# An antibody Fv against a death-on-curing family protein

The starting design is an antibody Fv that sits across a largely helical face of its target, a death-on-curing family protein from Paucilactobacillus. Every structure and every effect on binding described here is computed, not measured.

Target sequence: MNNIIYLTADIVIAINHQIVEINGVPKQKASIKDSKALESLIALPKQTSFGQELYPSMSAKAAIIFIKIIKKHVFADANKRTAVISLLWFLRKNNYNLNVNQKQLADYTLLIAKTDDNQLNYNNIIRWIDERISKTV

Starting design: VH: EVQLVESGGGLVQPGGSLKLSCAASGFSLSFNWVHWVRQASGKGLEWVGRIKDKTDGYATAYAASMRGRLTISRDDSKNTAFLQMNSLKSDDTAMYYCVIRFFYGKSQWGQGTLVTVSS VL: DIVMTQSPLSLSVTPGEPASISCRSSQSLVDSNGYTYLEWYLQKPGQSPQPLIYLVSDRYSGVPDRFSGSGSGTDFTLKIIRVEAEDAGTYYCMQGVQDPITFGQGTRLEIK

This is the structural model for those sequences.
């Protein structure tokens, strides 16, 4: 049975809230800037066009959530760290390991954050993840 | 404010049963694993068991010394976890803590609830 | 089970002097994603354990920067740069990489 466990708005909000407490930033509601954008981006992994998924692979689903959390600035703080932890959560819950260390992932996250939206190559990011994931069960 | 509050401790006779509660506020329990840890007076800390979240099928694990006498459960709609203890012995006398382990390695502890097993 | 061994078990320090506590694990605490699940706690008499450090070196919110953690693999250290009276208590290391979660036997820190 290949039922995919997806991130929800509540899970991503919970992740951001837990990260932000380290820095002493305000309550969960105070930390979210755009709840509608959050609801939209968590729906993207399931998006279809003409009856076919736009993000059919695990790496494609993981990539679209990771990129959008980084770029859409849904939270007041910790958008990059929230994206990293959300990516790891999604992969781990679906029985994948991401075979990178924290520095490699942080550096890649920063690269995505610094790249202009119109210059971002989604297929390269999907490939980067695909080459580094492995199934645990 | 983020809080964990244990309750349900007290005095119970050997062979008795007791159910502890761990109520979370200020965050959702639903996506986190819940552990129970105990400490006898003047002793070290001892893991008792845990329950995973819904996405892991609420899978449980227990310390070998406690296996068969404990049941850990949760009710995510009430943001609460439970530790049912049966066939209690005097050496189960301890402070019992619930501990939430967040995905990225951070933990949240409650203040504890005291269980005393004495005739 | 992963055995956590602390040294020293007791330490007496003059206020303003440094303190160092060692924790060794019987096997690696590194998970498949490279995270090292080693935490440090302070327990004052009559109180619950107070978290200090997670992931080897990250301070919990509100923990003074005179506390620092370091180490890798199986060998870890908690340092207090300048000990203050409020630092007295028992320090525990903890591994969270696998069940059962295990703790060191504790290090009692006394202030002279």
């Amino acid at each position: 049975m290949n039922n995919i466990i997806y991130l929800t708005a509540d899970i991503v909000i919970a992740i951001n809230h837990q990260i932000v407490e380290i820095n002493g930033v305000p309550k969960q509601k105070a930390s979210i800037k755009d709840s509608k954008a959050l609801e939209s981006l968590i729906a993207l992994p399931k998006q279809t066009s003409f009856g076919q998924e736009l993000y059919p692979s695990m790496s494609a689903k993981a990539a679209i959530i990771f990129i959008k959390i980084i770029k859409k600035h849904v939270f007041a703080d910790a958008n990059k760290r929230t994206a990293v932890i959300s990516l790891l959560w999604f992969l781990r819950k679906n029985n994948y390991n991401l075979n990178v260390n924290q520095k490699q992932l942080a550096d890649y996250t920063l690269l995505i954050a610094k790249t202009d939206d119109n210059q971002l190559n989604y297929n390269n990011i999907i490939r980067w993840i695909d080459e580094r994931i492995s199934k645990t069960v | 404010e983020v809080q964990l509050v244990e309750s349900g401790g007290g005095l119970v006779q050997p062979g008795g049963s007791l159910k502890l509660s761990c109520a979370a506020s200020g965050f959702s329990l639903s996506f986190n694993w819940v552990h129970w840890v105990r400490q006898a007076s003047g002793k070290g800390l001892e893991w008792v068991g845990r329950i995973k979240d819904k996405t892991d099928g609420y899978a449980t694990a227990y310390a070998a010394s406690m296996r068969g006498r404990l049941t850990i459960s949760r009710d995510d709609s009430k943001n609460t976890a439970f530790l049912q203890m049966n066939s209690l012995k005097s050496d189960d006398t301890a402070m019992y803590y619930c501990v939430i382990r967040f995905f990225y390695g951070k933990s949240q502890w409650g203040q504890g609830t005291l269980v005393t097993v004495s005739s | 089970d992963i055995v956590m061994t602390q040294s020293p078990l007791s330490l007496s320090v003059t206020p303003g002097e440094p303190a160092s506590i060692s924790c060794r694990s019987s096997q690696s605490l590194v998970d498949s994603n490279g995270y090292t699940y080693l935490e440090w706690y302070l327990q004052k008499p009559g109180q619950s354990p107070q978290p200090l450090i997670y992931l080897v070196s990250d301070r919990y919110s509100g923990v003074p920067d005179r506390f620092s953690g370091s180490g890798s693999g199986t060998d870890f250290t908690l340092k207090i740069i300048r000990v203050e009276a409020e630092d007295a208590g028992t320090y525990y290391c903890m591994q969270g990489v696998q069940d059962p979660i295990t703790f060191g036997q504790g290090t009692r820190l006394e202030i002279k």

Numbering runs sequentially along each chain rather than by an antibody scheme. Binder residues are marked heavy or light, and unmarked residues belong to the target.

CDR-H3 occupies the middle of the site, where heavy F103 lies against I85, L88, W89 and R92, and heavy Y104 against Q18, I19 and I85. On one side, heavy D53 and heavy D56 of CDR-H2 form salt bridges with K93. On the other, CDR-L1 reaches R92, N97, L98 and Q102.

## Heavy Y104I and heavy K106A

Heavy Y104, besides its packing, hydrogen-bonds to the backbone of Q18 and I19. Heavy K106 rests on I22. Grafting both substitutions onto the starting design improves its predicted grip, and this mutant becomes the working design.

Heavy I104 gives up the hydrogen bonds but keeps the packing and extends it to I22, which heavy A106 still touches. Heavy F31 also gains A14. A branched aliphatic side chain probably suits this isoleucine-rich patch, and removing a charge beside it may help too.

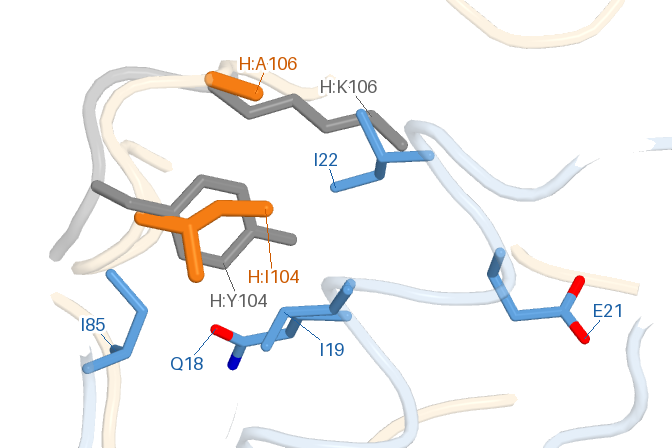
Heavy Y104I and K106A beside Q18, I19, I22 and I85, with old side chains gray, new ones orange and target residues blue. The close-ups each come from a single predicted structure, whose polar contacts are dashed; the discussion ignores those that don't recur across predictions.

## Heavy F102L and light N33T

Heavy F102 packs against Q18 and I22, while light N33 touches L88 and hydrogen-bonds to the L98 backbone. With these substitutions, predicted affinity falls, and neither is kept.

Heavy L102 retains its partners, but light T33 trades the L98 bond for one to R92. Heavy F103 shifts from L88 and R92 toward A14, I15 and Q18, and heavy T55 loses W89. The displacement of the central phenylalanine may be the cost, though either substitution could cause it.

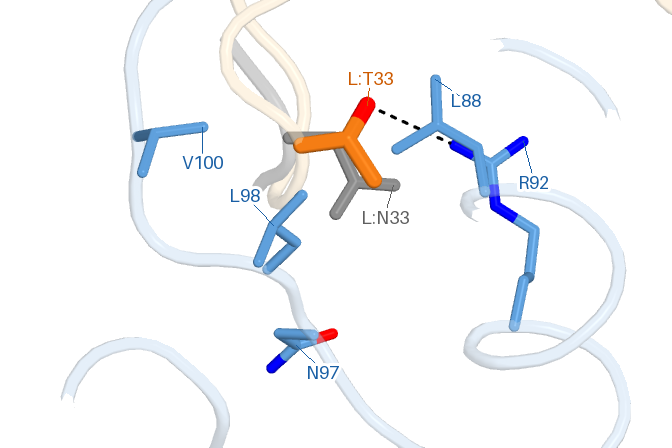
Light N33T near L88, R92 and L98.

## Heavy N32D and heavy V34A

Heavy N32 hydrogen-bonds to Q18, and heavy V34 has no lasting contact with the target. The pair is a probable improvement in modelled binding and joins the working design.

Heavy D32 keeps the bond, and heavy A34 stays off the target, so the contacts do not explain the gain. A carboxylate may accept the glutamine's hydrogen bond more strongly, or the alanine may reshape the loop's support.

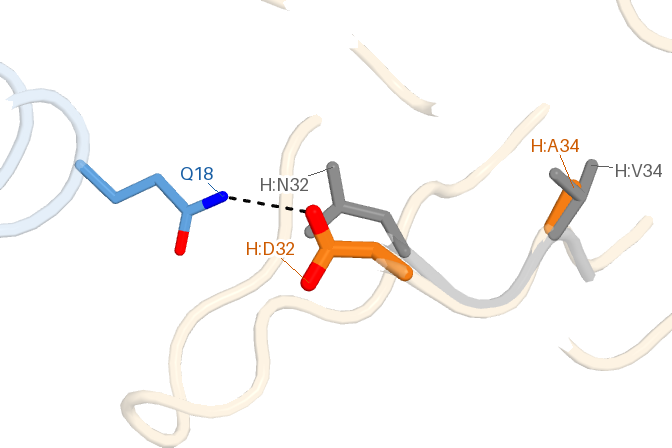
Heavy N32D and V34A with Q18.

## Light N33M and light Y35F

Light N33 now only grazes L88, R92 and L98, while light Y35 lies against L88 and Q102. Predicted binding moves in neither direction, and the working design stands.

Light M33 packs against L88, R92 and N97 without evident benefit. Light F35 keeps the tyrosine's contacts, suggesting that the hydroxyl contributes little.

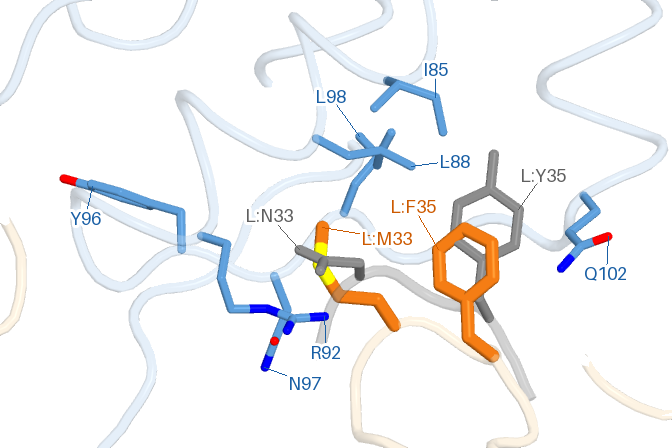
Light N33M and Y35F among L88, R92, N97 and Q102.

## Heavy F31I, light Y54N and light S61F

Heavy F31 covers D10, I11 and A14. Light Y54 touches I22, and light S61 makes a backbone-to-backbone hydrogen bond with it. Adding these substitutions leaves the predicted grip about the same, and the mutant is set aside.

Heavy I31 holds I11 and A14, while light N54 exchanges its packing for a hydrogen bond to N23. Light F61 keeps the backbone bond and reaches P26, and the light R59 backbone bonds to N23. Gains and losses may cancel at these edges.

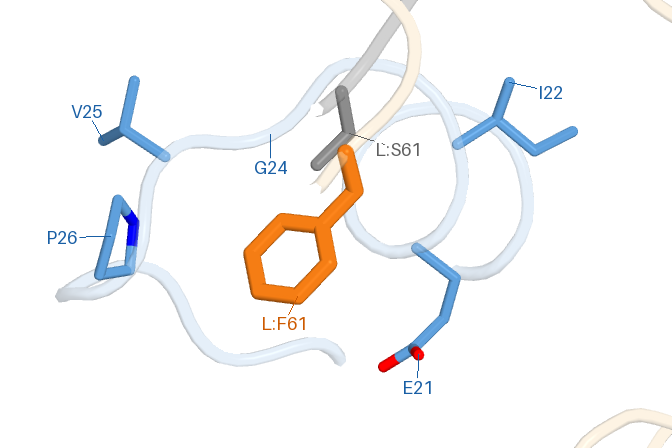
Light S61F near I22, G24 and P26.

## Heavy F31A and light S61M

Again the starting points are heavy F31 on D10, I11 and A14, and light S61 bonded to the I22 backbone. With this pair, predicted affinity falls sharply, so both are dropped.

Heavy A31 scarcely reaches I11 and A14, whereas light M61 preserves the backbone bond and adds E21 and G24. Since isoleucine and phenylalanine, respectively, are tolerated at these positions, lost nonpolar bulk at heavy 31 is the likelier cause, though it is not isolated.

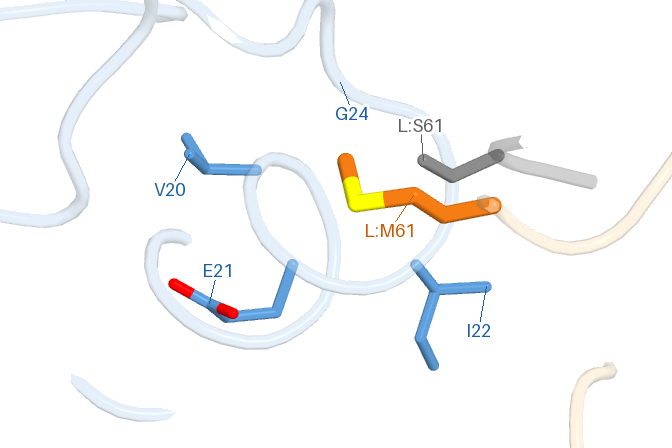
Light S61M beside E21, I22 and G24.

## Heavy G26S, heavy F27I and light Y35L

Heavy G26 and heavy F27 merely brush H17, and light Y35 packs against L88 and Q102. For modelled binding this mutant is probably a wash, and it is not retained.

Both heavy positions remain marginal, and light L35 keeps the tyrosine's partners. New hydrogen bonds join light S32 to R92 and the light T36 backbone to Q102. Light 35 appears to need a hydrophobic surface more than an aromatic ring.

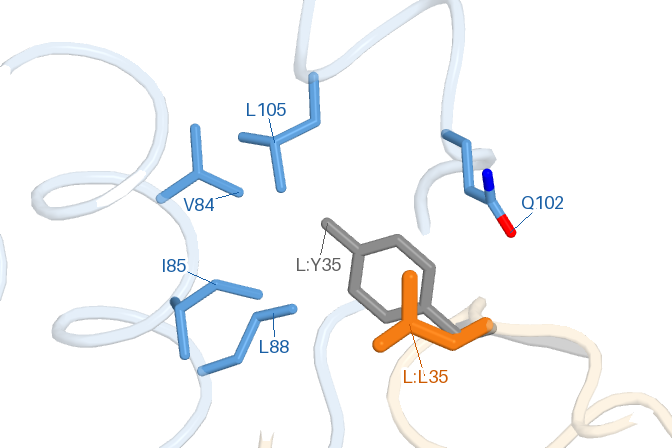
Light Y35L near L88 and Q102.

## Heavy D53E, heavy T55L and light D31E

Heavy D53 pairs with K93, and light D31 with R92. Heavy T55 packs against I5, W89 and K93 and hydrogen-bonds to the lysine. The computed trend in binding is flat, so the working design stays.

Both glutamates preserve their salt bridges, suggesting that charge matters more than length. Heavy L55 keeps I5 and W89 but releases K93, so the threonine's hydrogen bond seems dispensable while the acids remain.

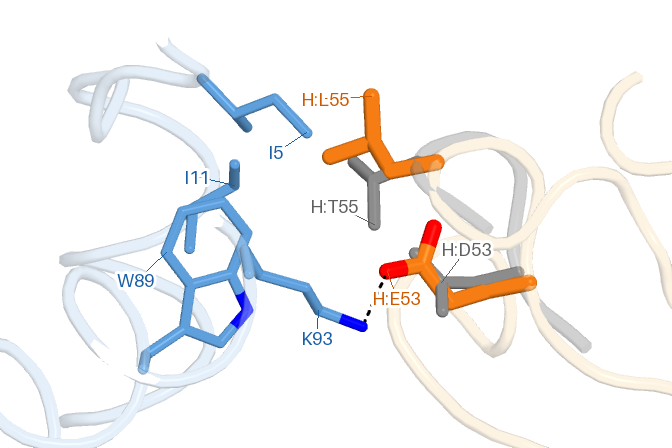
Heavy T55L and D53E with I5, W89 and K93.

## Heavy F31I, light D31E and light I101L

Heavy F31 lies on D10, I11 and A14, light D31 pairs with R92, and light I101 makes no stable target contact. Grafting these substitutions onto the working design tightens its predicted grip, and all are carried forward.

Heavy I31 touches only A14, light E31 loses the salt bridge, and light L101 stays off the target. The new contacts arise along CDR-L1. Light S32 gives up a hydrogen bond to N97, but the backbones of light S32 and light G34 now bond to that of V100, and the light N33 backbone to that of L98.

This main-chain pairing plausibly accounts for the gain. Only light I101L has not already appeared in a neutral mutant, but the differing combinations prevent giving it the credit.

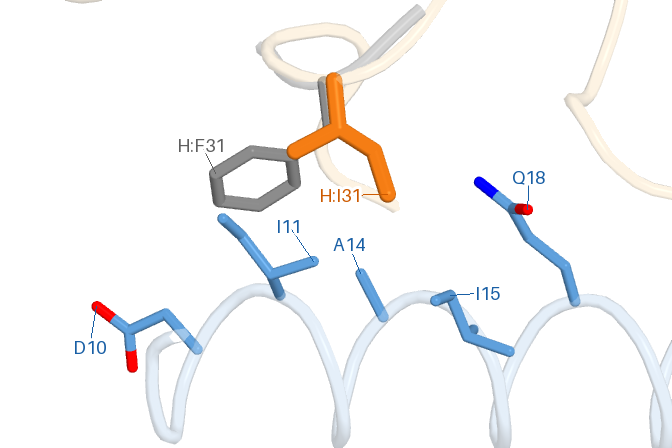
Heavy F31I near D10, I11 and A14.

## Heavy T55R and heavy D56T

Heavy T55 contacts I5, W89 and K93, and heavy D56 forms a salt bridge with K93. With these substitutions, predicted affinity drops steeply, and the mutant is discarded.

Heavy R55 moves onto I11 and W89, and heavy T56 merely packs against K93. Light E31 gains a salt bridge with R92, but light S32 and light N33 lose their backbone pairing, and light Y54 leaves I22. Removing an acid and adding a base beside the lysine probably unsettles the whole pose.

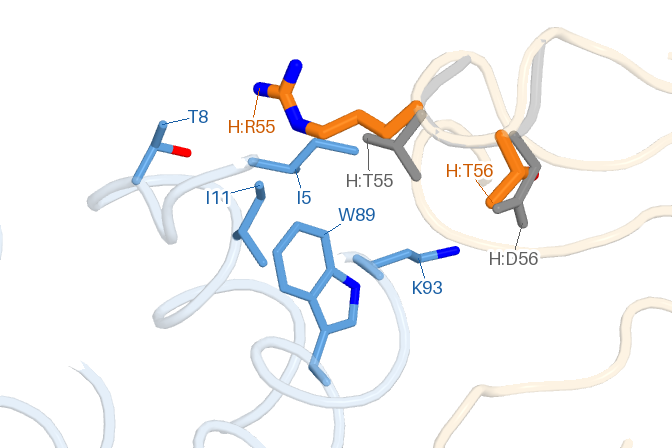
Heavy T55R and D56T among I5, I11, W89 and K93.

## Heavy G26Q and heavy D53W

Heavy G26 skims H17, and heavy D53 is the other salt-bridge partner of K93. The model points to a severe impairment of binding, and neither substitution is kept.

Heavy Q26 remains marginal, while heavy W53 packs against I11 instead of pairing with K93. Heavy T55 loses its packing on the lysine, and the backbone bonds of light S32 and light N33 again disappear. Because glutamate is tolerated at heavy 53, lost charge or added bulk there is the likely fault.

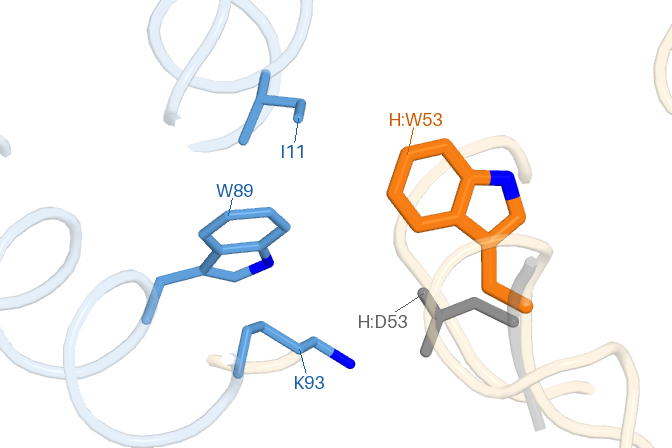
Heavy D53W near I11, W89 and K93.

## Heavy F102W and light Y60W

Heavy F102 packs against Q18 and I22, and light Y60 against I22. Predicted binding goes neither up nor down, and the working design is unchanged.

Both tryptophans keep these contacts, and heavy W102 adds E21. There seems to be room around I22 for larger rings but little reward for them.

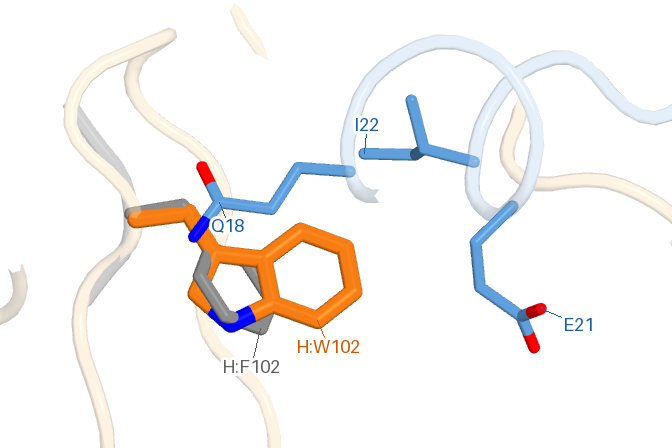
Heavy F102W with Q18, E21 and I22.

## Heavy T55V, heavy F103W and light S61A

Heavy T55 meets I5, W89 and K93, heavy F103 sits against I85, L88, W89 and R92, and light S61 bonds to the I22 backbone. Introducing the substitutions leaves the predicted grip much as it was, so they are not adopted.

Heavy V55 retains packing on I5 and K93. Heavy W103 leaves I85 and L88 for a position on W89, R92 and K93, perhaps an even exchange. Light A61 keeps the main-chain bond, as every side chain tried there does.

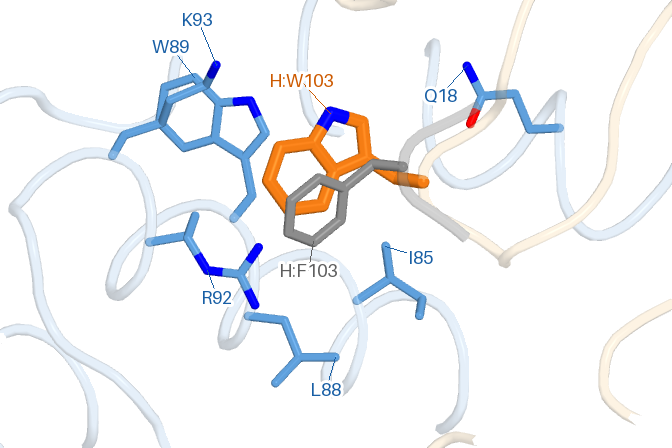
Heavy F103W among I85, L88, W89, R92 and K93.

## Heavy D56H, light R59Y and light Y60F

Heavy D56 pairs with K93, light R59 lies just within reach of I22 and N23, and light Y60 packs against I22. With this set, predicted affinity falls a long way, and the working design stands.

The mutant cannot be placed reliably on the target, so its contacts offer no explanation. It does share the loss of heavy D56 with an earlier steep decline, which casts suspicion on the missing acid.

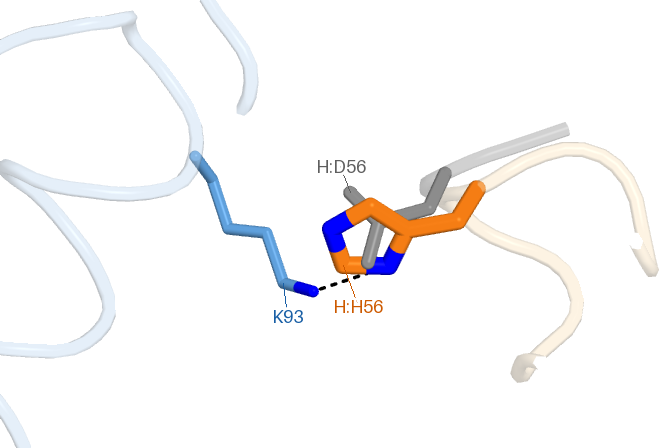
Heavy D56H with K93.

## Heavy D32H and heavy I104R

Heavy D32 hydrogen-bonds to Q18, and heavy I104 nestles among Q18, I19, I22 and I85. A large impairment of binding is predicted, and both substitutions are rejected.

Heavy H32 hardly reaches Q18. Heavy R104 keeps only I85 and brings its positive charge close to R92. Contacts around I22 rearrange, and light S32 loses N97 and V100. Lost hydrophobic packing and charge repulsion are plausible causes, alongside the missing hydrogen bond.

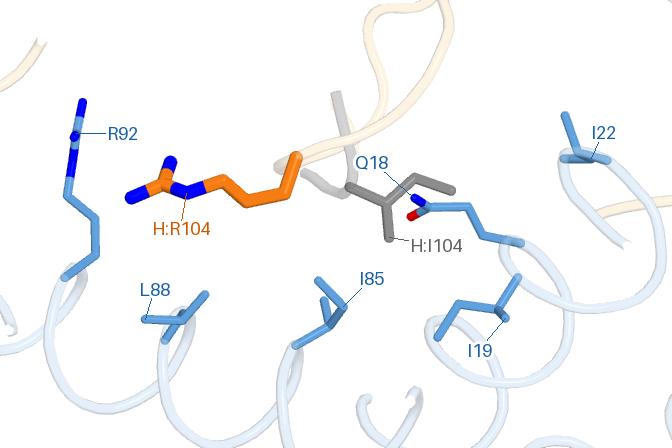
Heavy I104R among Q18, I19, I22, I85 and R92.

## Heavy G26R, heavy F103Y and light Y35K

Heavy G26 grazes H17, heavy F103 packs against I85, L88, W89 and R92, and light Y35 covers L88 and Q102. Computed binding turns sharply downward, and the mutant is not kept.

The heavy R26 backbone bonds to H17. Heavy Y103 keeps I85 and W89 and hydrogen-bonds to Q18 and the L88 backbone. Light K35 abandons L88 and Q102, and light S32 and light N33 lose their backbone pairing as light E31 and light S32 engage R92. Since phenylalanine and leucine both serve at light 35, the lysine is a reasonable suspect, although the other substitutions may contribute.

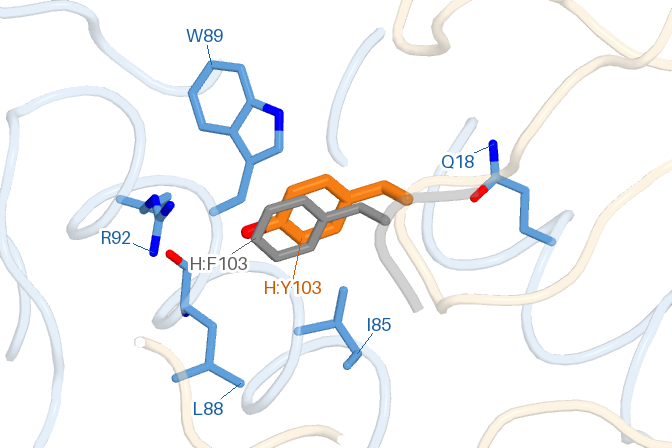
Heavy F103Y with Q18, I85, L88, W89 and R92.

## The best design

The best design carries heavy F31I, N32D, V34A, Y104I and K106A, with light D31E and I101L. It is predicted to bind far better than the start, and its interface is modelled with confidence.

Final sequence: VH: EVQLVESGGGLVQPGGSLKLSCAASGFSLSIDWAHWVRQASGKGLEWVGRIKDKTDGYATAYAASMRGRLTISRDDSKNTAFLQMNSLKSDDTAMYYCVIRFFIGASQWGQGTLVTVSS VL: DIVMTQSPLSLSVTPGEPASISCRSSQSLVESNGYTYLEWYLQKPGQSPQPLIYLVSDRYSGVPDRFSGSGSGTDFTLKIIRVEAEDAGTYYCMQGVQDPLTFGQGTRLEIK

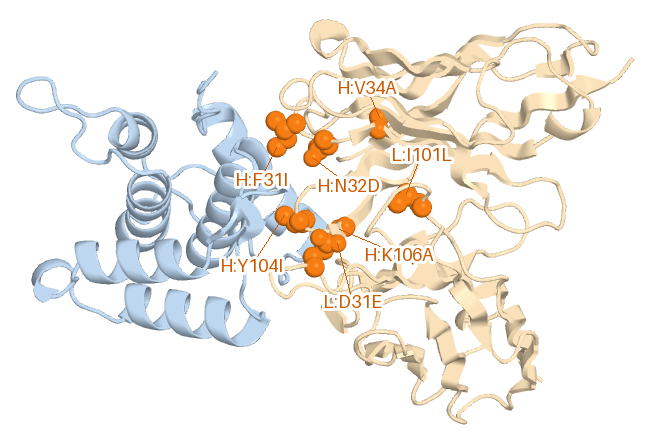
The whole final complex, with the target pale blue, the binder pale orange and side chains that differ from the start as orange spheres.

## What this target wants from a binder

Every mutant combines substitutions, so preferences at single positions are inferences. At the centre, the predictions favor hydrophobic side chains: phenylalanine or tryptophan at heavy 103 against W89 and R92, isoleucine at heavy 104 against I19, I22 and I85, an aromatic at heavy 102, and alanine at heavy 106. Heavy 31 does best with more nonpolar bulk than alanine, and light 35 with tyrosine, phenylalanine or leucine over L88.

Around this centre, they favor acids at heavy 53 and 56 for K93, aspartate at heavy 32 for Q18, and a CDR-L1 backbone paired with L98 and V100. That pairing appears to be worth more than a salt bridge to R92.

The predictions argue against removing either acid beside K93 and against positive charge at heavy 55, heavy 104 or light 35. Larger side chains at the rim bring no expected gain, even when they add contacts.